The target is the XisI protein from Cyanophyceae.

Target sequence: MDTMMFYQNTVEKILKDYAEIPYSYGDIRQYVIVDAERTHFLLFNEGWNGKKRVHGVVTHVEIRDSKLWIHFDGTEDGITDELVTAGISKENIVLAFHPPQVRQHTGYAIA

Starting nanobody, numbered sequentially like the target: DVQLVESGGGLVQPGGSLRLSCAASESISGIFRMAWYRQGPGEQRELVAVISLKGRTNYADSVKGRFTISRDNAKNMVYLLMSNLRPEDTAVYYCNRIRGTPWGQGTQVTVSS

Computed backbone of the complex, before any changes:
């Protein structure tokens, strides 16, 4: 399995696993959206918490320049530890929700 | 494939307790999430509890506050402590990783007076 396919399969699996975890409240479903080129992976919440509409991105991962760019991650555990556990090196993960100046202090890739 | 052997089920009164065990044939230290599922007669298997390598847990609303999932990675064991059992908890209980295959035989829990 080449590196691109490994990243694609790993990210998709992790997000689909998150989508299976029961929520503590509300009538909320989670689902994964992948673009046609399989370079963008999104976990969405959709549903209702009482009368409040729930609709939004929980996690957005992009595969770019042979690295995983985490643009947004609202999961409780955060997906970075799970990616590392799955065998992806920290040097190939970019915490893109931080400005570049902050990234240099995280132990992950700057770009 | 990891083989999973569930045990600890039985017949119990409403309000009673049981502790289920799940023995894995291989190390679970590299498996980020382990879970318990259950399946009642004529029903689909449903996820009831999840535990991560970091020890974070999630529960279905129907069991929250009554069930506790734990894992012992050194012994390759996953546990489900069930308290204040109700008739609707009657099911075959299975452990697995999230969306994992294959399934074990499960262990029957029957709650009746």
């Amino acid at each position: 399995m080449d590196t691109m396919m490994f990243y694609q399969n790993t990210v998709e699996k992790i997000l689909k696993d998150y989508a299976e975890i029961p929520y503590s409240y509300g009538d909320i479903r989670q689902y994964v959206i992948v673009d046609a080129e399989r370079t963008h992976f999104l976990l969405f919440n959709e549903g209702w918490n009482g009368k409040k509409r729930v609709h939004g991105v929980v996690t957005h991962v992009e595969i770019r320049d042979s690295k995983l760019w985490i643009h947004f991650d609202g999961t409780e555990d955060g997906i970075t530890d799970e990616l590392v556990t799955a065998g992806i090196s920290k040097e190939n993960i970019v915490l893109a929700f931080h400005p570049p100046q902050v990234r240099q202090h995280t132990g992950y890739a700057i770009a | 494939d990891v083989q999973l052997v569930e045990s600890g089920g039985g017949l119990v009164q409403p309000g009673g307790s049981l502790r289920l065990s799940c023995a894995a044939s291989e190390s679970i230290s590299g498996i980020f999430r382990m879970a318990w599922y259950r399946q009642g007669p004529g029903e689909q298997r449903e996820l009831v509890a999840v535990i991560s390598l970091k020890g974070r847990t999630n529960y279905a609303d129907s069991v929250k506050g009554r069930f506790t999932i734990s894992r012992d990675n050194a012994k390759n064991m996953v546990y489900l402590l069930m308290s204040n059992l109700r008739p609707e908890d009657t099911a075959v209980y299975y452990c697995n990783r999230i969306r994992g295959t294959p399934w074990g035989q499960g262990t029957q829990v029957t709650v009746s007076s």

All structures and binding effects described here are predicted by computation, and none has been measured.

What happens when R99Y puts a tyrosine in the binder's CDR3? The variant is predicted to bind far worse than its parent, the best design so far. Arg99 forms a salt bridge with the target's Asp17, hydrogen-bonds to the backbone of Lys13 and lies against Lys16 and Glu20. With tyrosine, no reliable binding arrangement emerges. This helix probably needs a long, positive side chain, so Arg99 stays.

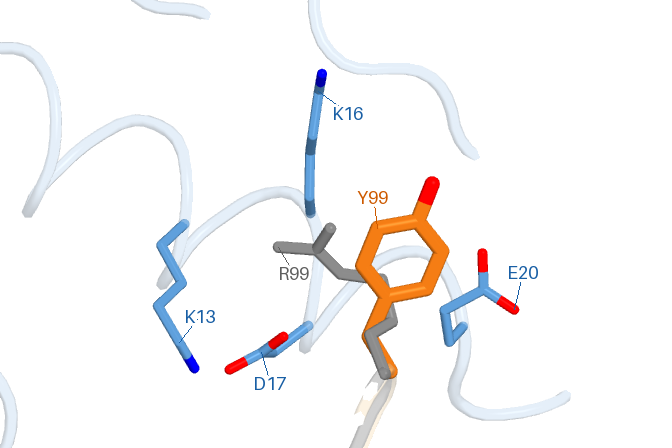
R99Y beside the target's Lys13, Lys16, Asp17 and Glu20, with the old side chain gray, the new one orange and target residues blue. Here and below, any dashes link polar atoms that lie close in one sampled model; a bond that most other predictions lack is treated as absent in the text.

Does adding a hydroxyl with F32Y, in CDR1, make a difference? Predicted binding is about the same. Phe32 rests on the target's helical Glu82 and Thr85, whereas tyrosine keeps only Glu82. The binder's Lys54 also gains packing against the target's Asp81 but loses a hydrogen bond to the Asp77 backbone. The hydroxyl finds no partner on the target, and the parent is kept.

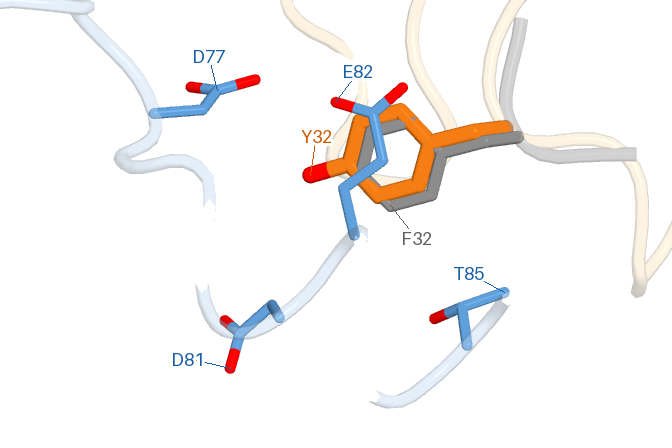
F32Y with the target's Asp77, Asp81, Glu82 and Thr85.

The target carries many acidic residues, so how does Y59K fare in CDR2? It leaves predicted binding essentially unchanged. Tyr59 only grazes the target's Pro22, and lysine makes no lasting contact. A positive charge presumably has little to offer without an acidic partner in reach. The change is set aside.

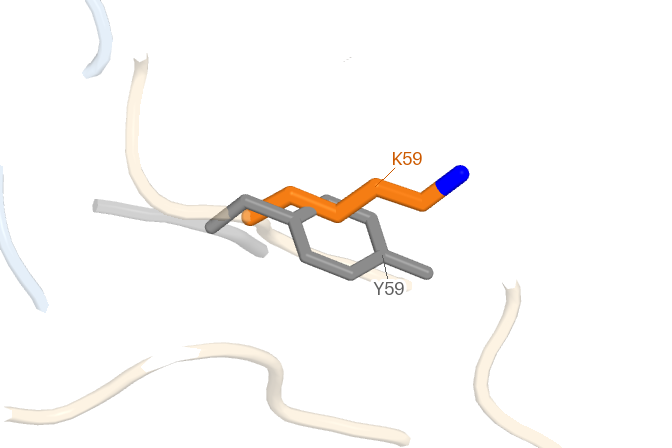
Y59K, with no target residue near enough to draw.

What about a larger ring at binder position 32, through F32W? This design is predicted to bind better. Tryptophan keeps the packing on the target's Glu82 and Thr85, extends it to Asp81 and hydrogen-bonds to Glu82. The binder's Lys54 shifts its contacts just as it does with tyrosine, so that shift is unlikely to explain the gain. More likely, the broad indole covers more of the helix while its NH serves an acidic neighbor. F32W becomes the parent.

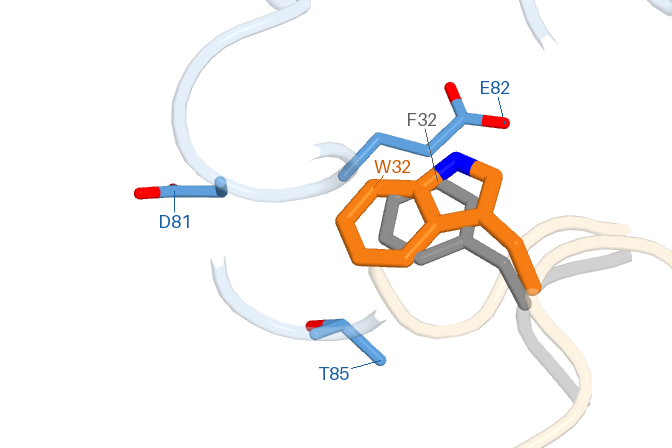
F32W against the target's Asp81, Glu82 and Thr85.

How does R56N, which swaps a CDR2 arginine for a short, neutral amide, affect the design? Better binding is predicted. In the parent, Arg56 packs against and forms salt bridges with the target's loop residues Glu76 and Asp77. Asparagine still packs on Glu76 and hydrogen-bonds to Asp77.

Meanwhile, the binder's Trp32 gains packing and a hydrogen bond with Asp77, and Lys54 recovers its bond to that residue's backbone. The smaller side chain may let its neighbors settle around Asp77, more than repaying the lost salt bridges. R56N is carried forward alongside F32W.

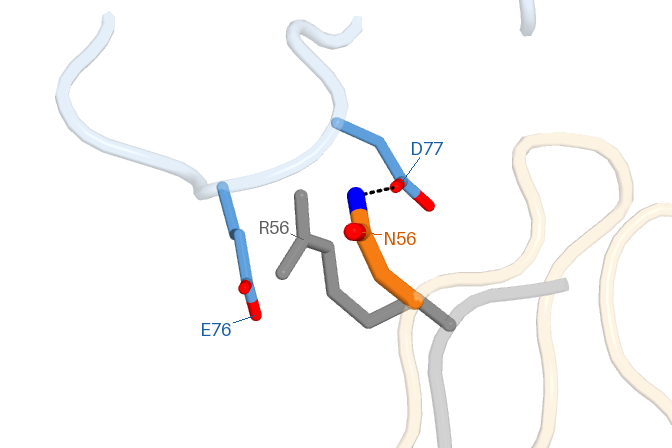
R56N beside the target's Glu76 and Asp77.

Can histidine stand in for isoleucine in CDR3, as in I98H? The variant is predicted to bind much worse. Ile98 lies against the target's Asp17 and Glu20, and histidine keeps only Asp17. The binder's Arg99 also loses its packing on the target's Lys16, although Trp32 regains a hydrogen bond to Glu82. A flat, polar ring may fit this helix less well than a branched hydrocarbon does. Ile98 is retained.

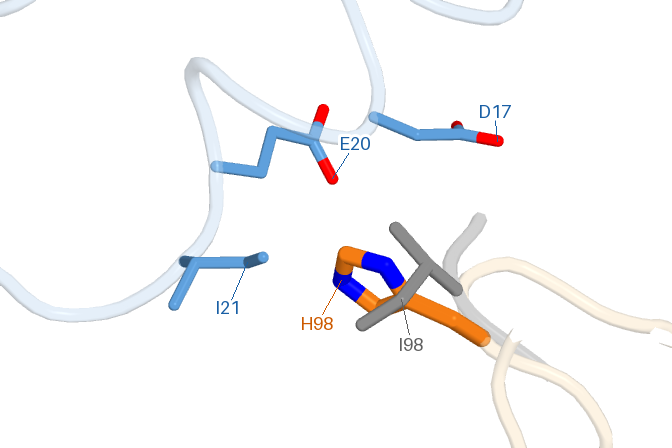
I98H with the target's Asp17, Glu20 and Ile21.

What follows when R33S shortens a side chain in CDR1? Predicted binding drops sharply. Arg33 hydrogen-bonds to the target's Tyr18, packs on Tyr18 and Ile21, and forms salt bridges with Asp77 and Glu82. The serine variant has no dependable modelled position on the target. Serine lacks both the reach and the charge to link these residues, which probably explains the loss. The parent stands.

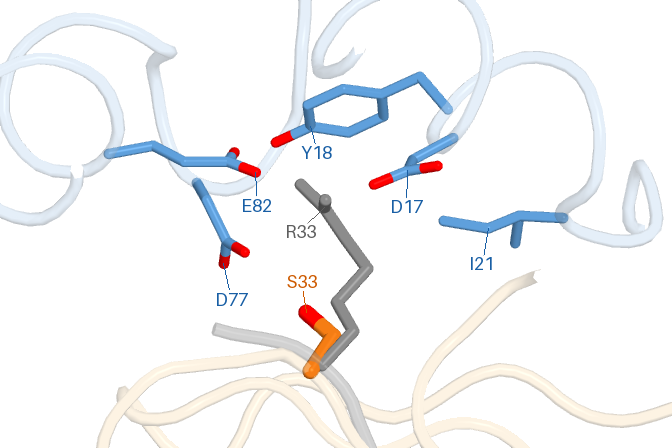
R33S laid onto the parent's pose, with the target's Asp17, Tyr18, Ile21, Asp77 and Glu82.

Would a small amide at binder position 59, Y59N, matter? The model predicts binding much like the parent's. The faint touch between Tyr59 and the target's Pro22 disappears, and asparagine forms nothing steady in its place. That touch seems to contribute little, and the change is not adopted.

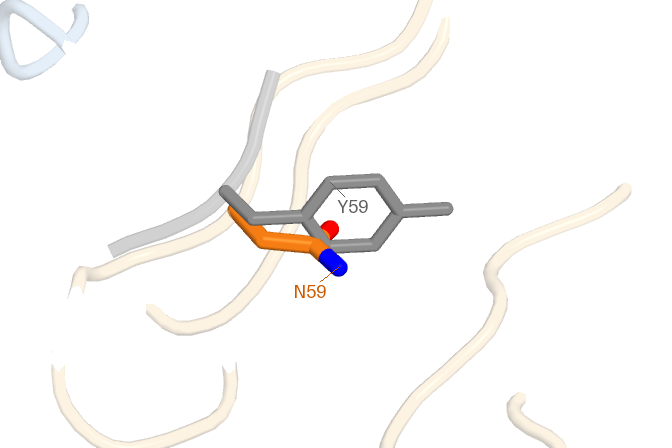
Y59N, with no target residue close enough to show.

How does the binder respond to S52L, a hydrophobic change in CDR2? It is predicted to bind far worse. Ser52 hydrogen-bonds to the target's Asp77, and with leucine the complex cannot be modelled with confidence. Leucine cannot make that bond, and its bulk may crowd an aspartate that the binder's Trp32, Arg33, Lys54 and Asn56 also engage. Serine stays.

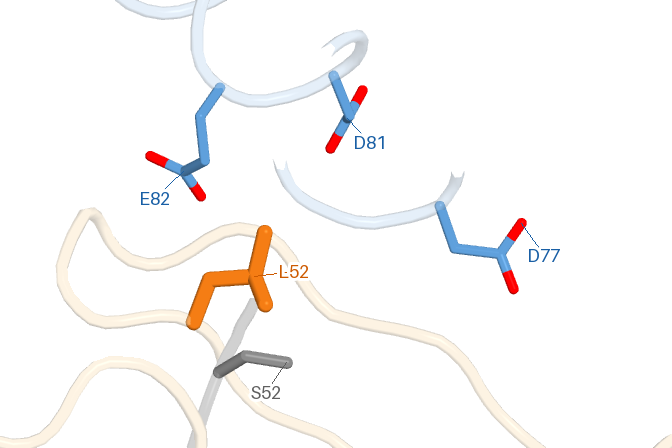
S52L near the target's Asp77, Asp81 and Glu82.

What does G30Y do by placing a ring where CDR1 has no side chain? There is no appreciable change in predicted binding. Gly30 merely brushes the target's Thr85, and tyrosine does no more. The position appears to lie at the rim, where extra bulk is tolerated without forming a useful contact. The parent is unchanged.

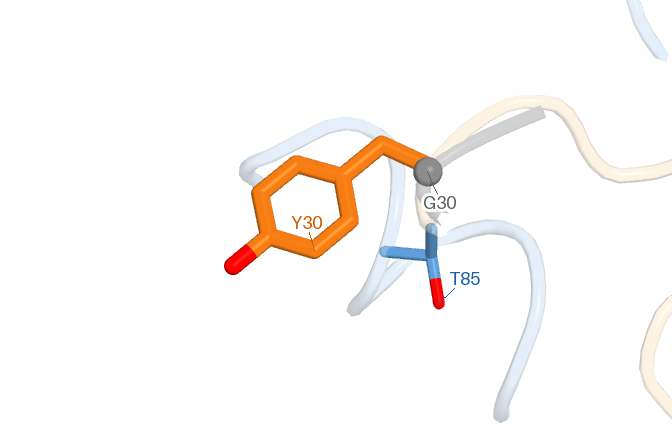
G30Y near the target's Thr85.

Does the longer amide of Y59Q tell us anything new? Binding is again predicted to match the parent's, more or less. Glutamine gives up the light contact with the target's Pro22 and holds no other, while the binder's Val50 comes to rest on the target's Ile21. With lysine, asparagine and glutamine all making little difference, position 59 looks peripheral. Tyr59 remains.

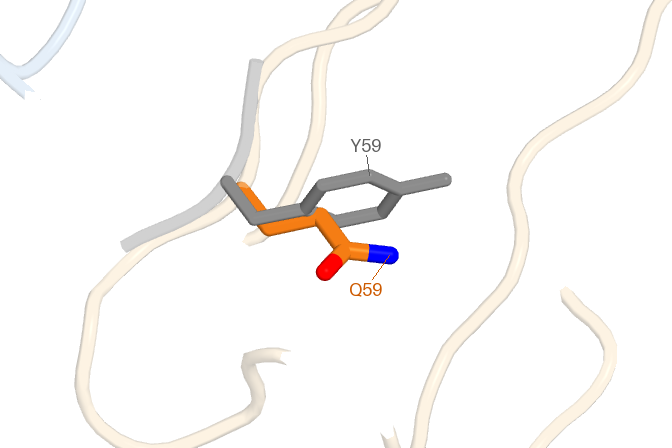
Y59Q, with no target residue within drawing distance.

What if W32E replaces the CDR1 indole with a carboxylate? Much worse binding is predicted. Trp32 hydrogen-bonds to the target's Asp77 and spreads across Asp77, Asp81, Glu82 and Thr85. Glutamate packs only on Glu82 and brings its negative charge close to both Asp77 and Glu82. Repulsion and lost surface probably act together, and the parent keeps its tryptophan.

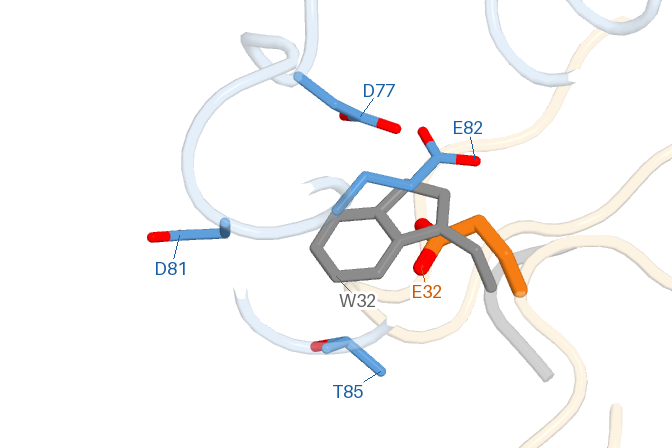
W32E among the target's Asp77, Asp81, Glu82 and Thr85.

How does a bulky aromatic fare at position 58 of CDR2, with N58W? The design is predicted to bind better. Asn58 packs only on the target's Ile21. Tryptophan covers both Ile21 and Pro22 and hydrogen-bonds to the Pro22 backbone, while the binder's framework residue Leu47 loses its contact with that proline. This nonpolar stretch of loop plausibly suits a wide ring that can also donate a hydrogen bond. N58W joins F32W and R56N in the new parent.

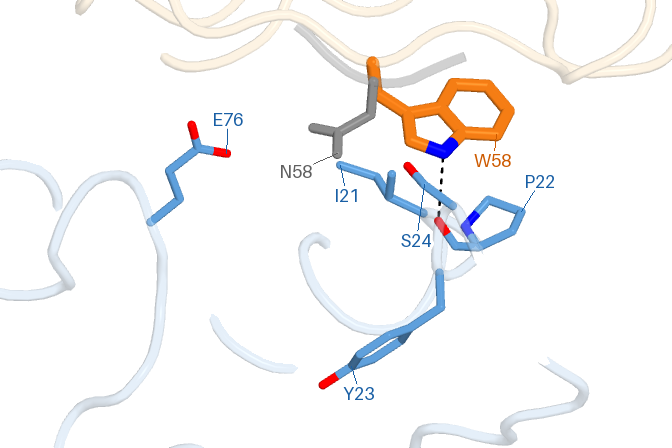
N58W with the target's Ile21, Pro22, Tyr23, Ser24 and Glu76.

Is an aromatic also an option at position 54 of CDR2, through K54Y? Here the prediction is for far worse binding. Lys54 forms a salt bridge with the target's Asp81, hydrogen-bonds to the Asp77 backbone and packs against both residues. The tyrosine variant yields no trustworthy complex. A flexible chain with a positive tip seems to suit this acidic spot in a way a stiff, neutral ring does not. Lys54 is kept.

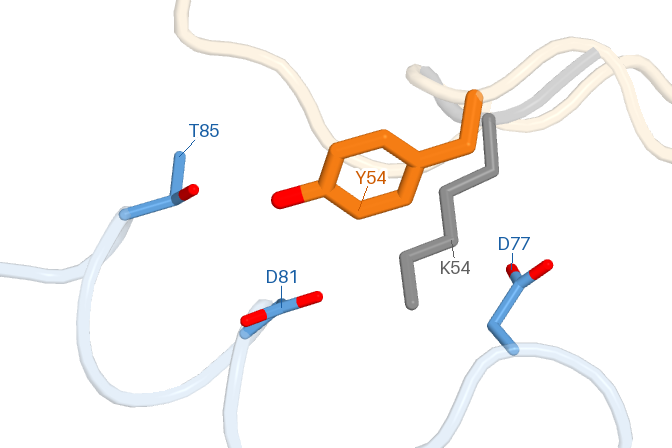
K54Y laid onto the parent's pose, with the target's Asp77, Asp81 and Thr85.

What does the binder make of threonine at position 33, in R33T? It is predicted to bind far worse than the parent. Arg33 now lies against the target's Tyr18 and still pairs with Asp77 and Glu82, whereas threonine, like serine, leaves the binder without a convincing placement. Both replacements are short and uncharged, so length, charge or both probably matter. Arginine stays.

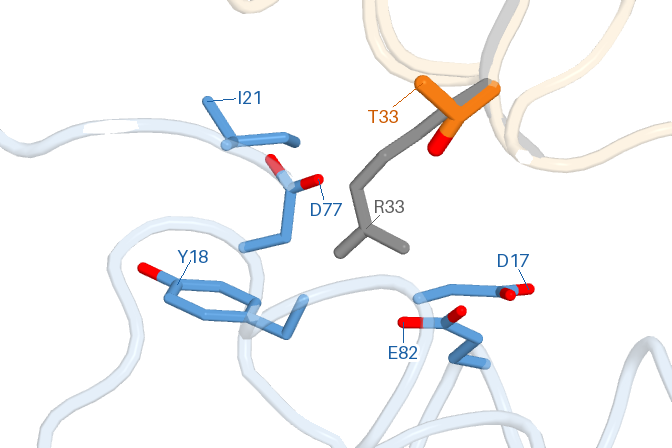
R33T laid onto the parent's pose, with the target's Asp17, Tyr18, Ile21, Asp77 and Glu82.

Does I98H behave differently now that the parent carries Trp58? Once more, predicted binding is much worse. Histidine keeps the contact with the target's Asp17 and reaches Ile21, but loses Glu20, while the binder's Trp32 again picks up a hydrogen bond to Glu82. Losing Glu20 is common to both rounds with this change and may contribute, though the contacts do not fully explain so large a drop. The parent keeps Ile98.

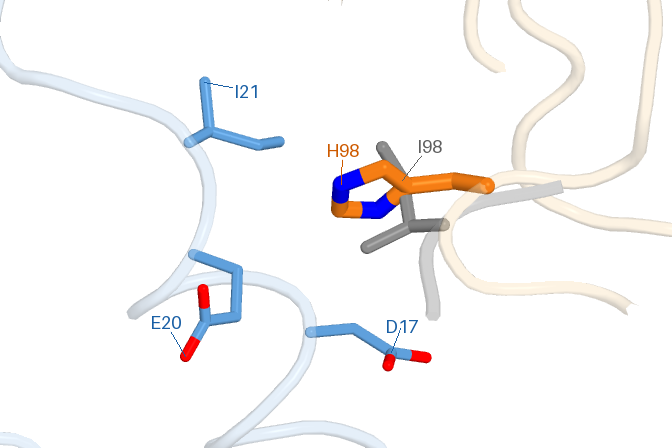
I98H in the Trp58 parent, with the target's Asp17, Glu20 and Ile21.

The best design overall is F32W + R56N + N58W. It is predicted to bind far better than the starting nanobody, and its interface is modelled with confidence.

Final sequence: DVQLVESGGGLVQPGGSLRLSCAASESISGIWRMAWYRQGPGEQRELVAVISLKGNTWYADSVKGRFTISRDNAKNMVYLLMSNLRPEDTAVYYCNRIRGTPWGQGTQVTVSS

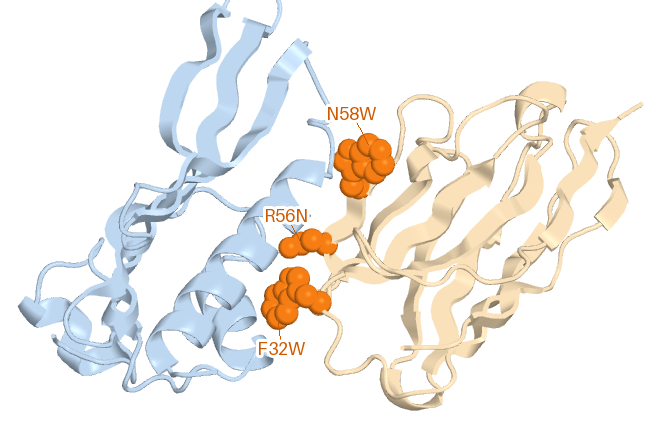
The whole final complex, with the target pale blue, the binder pale orange and the side chains that differ from the start as orange spheres.

So what does this target want from a binder? Around its acidic patch of Glu76, Asp77, Asp81 and Glu82, the predictions favor a mix of positive charges and neutral hydrogen-bond donors. The binder's Arg33 and Lys54 supply the salt bridges, small polar Ser52 and Asn56 bond to Asp77, and Trp32 lays a broad ring across the patch as far as Thr85. More charge is not automatically favored, since asparagine outperforms arginine at position 56.

On the target's Ile21 and Pro22, the predictions favor a large aromatic donor, the binder's Trp58, with Val50 also resting on Ile21. Along the helix bearing Lys16, Asp17 and Glu20, they favor keeping the binder's branched, nonpolar Ile98 and long, positive Arg99.

The predictions argue against an acidic side chain at binder position 32, short neutral ones at 33, hydrophobic bulk at 52, tyrosine in place of the charges at 54 and 99, and histidine at 98. Positions 30 and 59 tolerate the changes tried but show no predicted gain from them.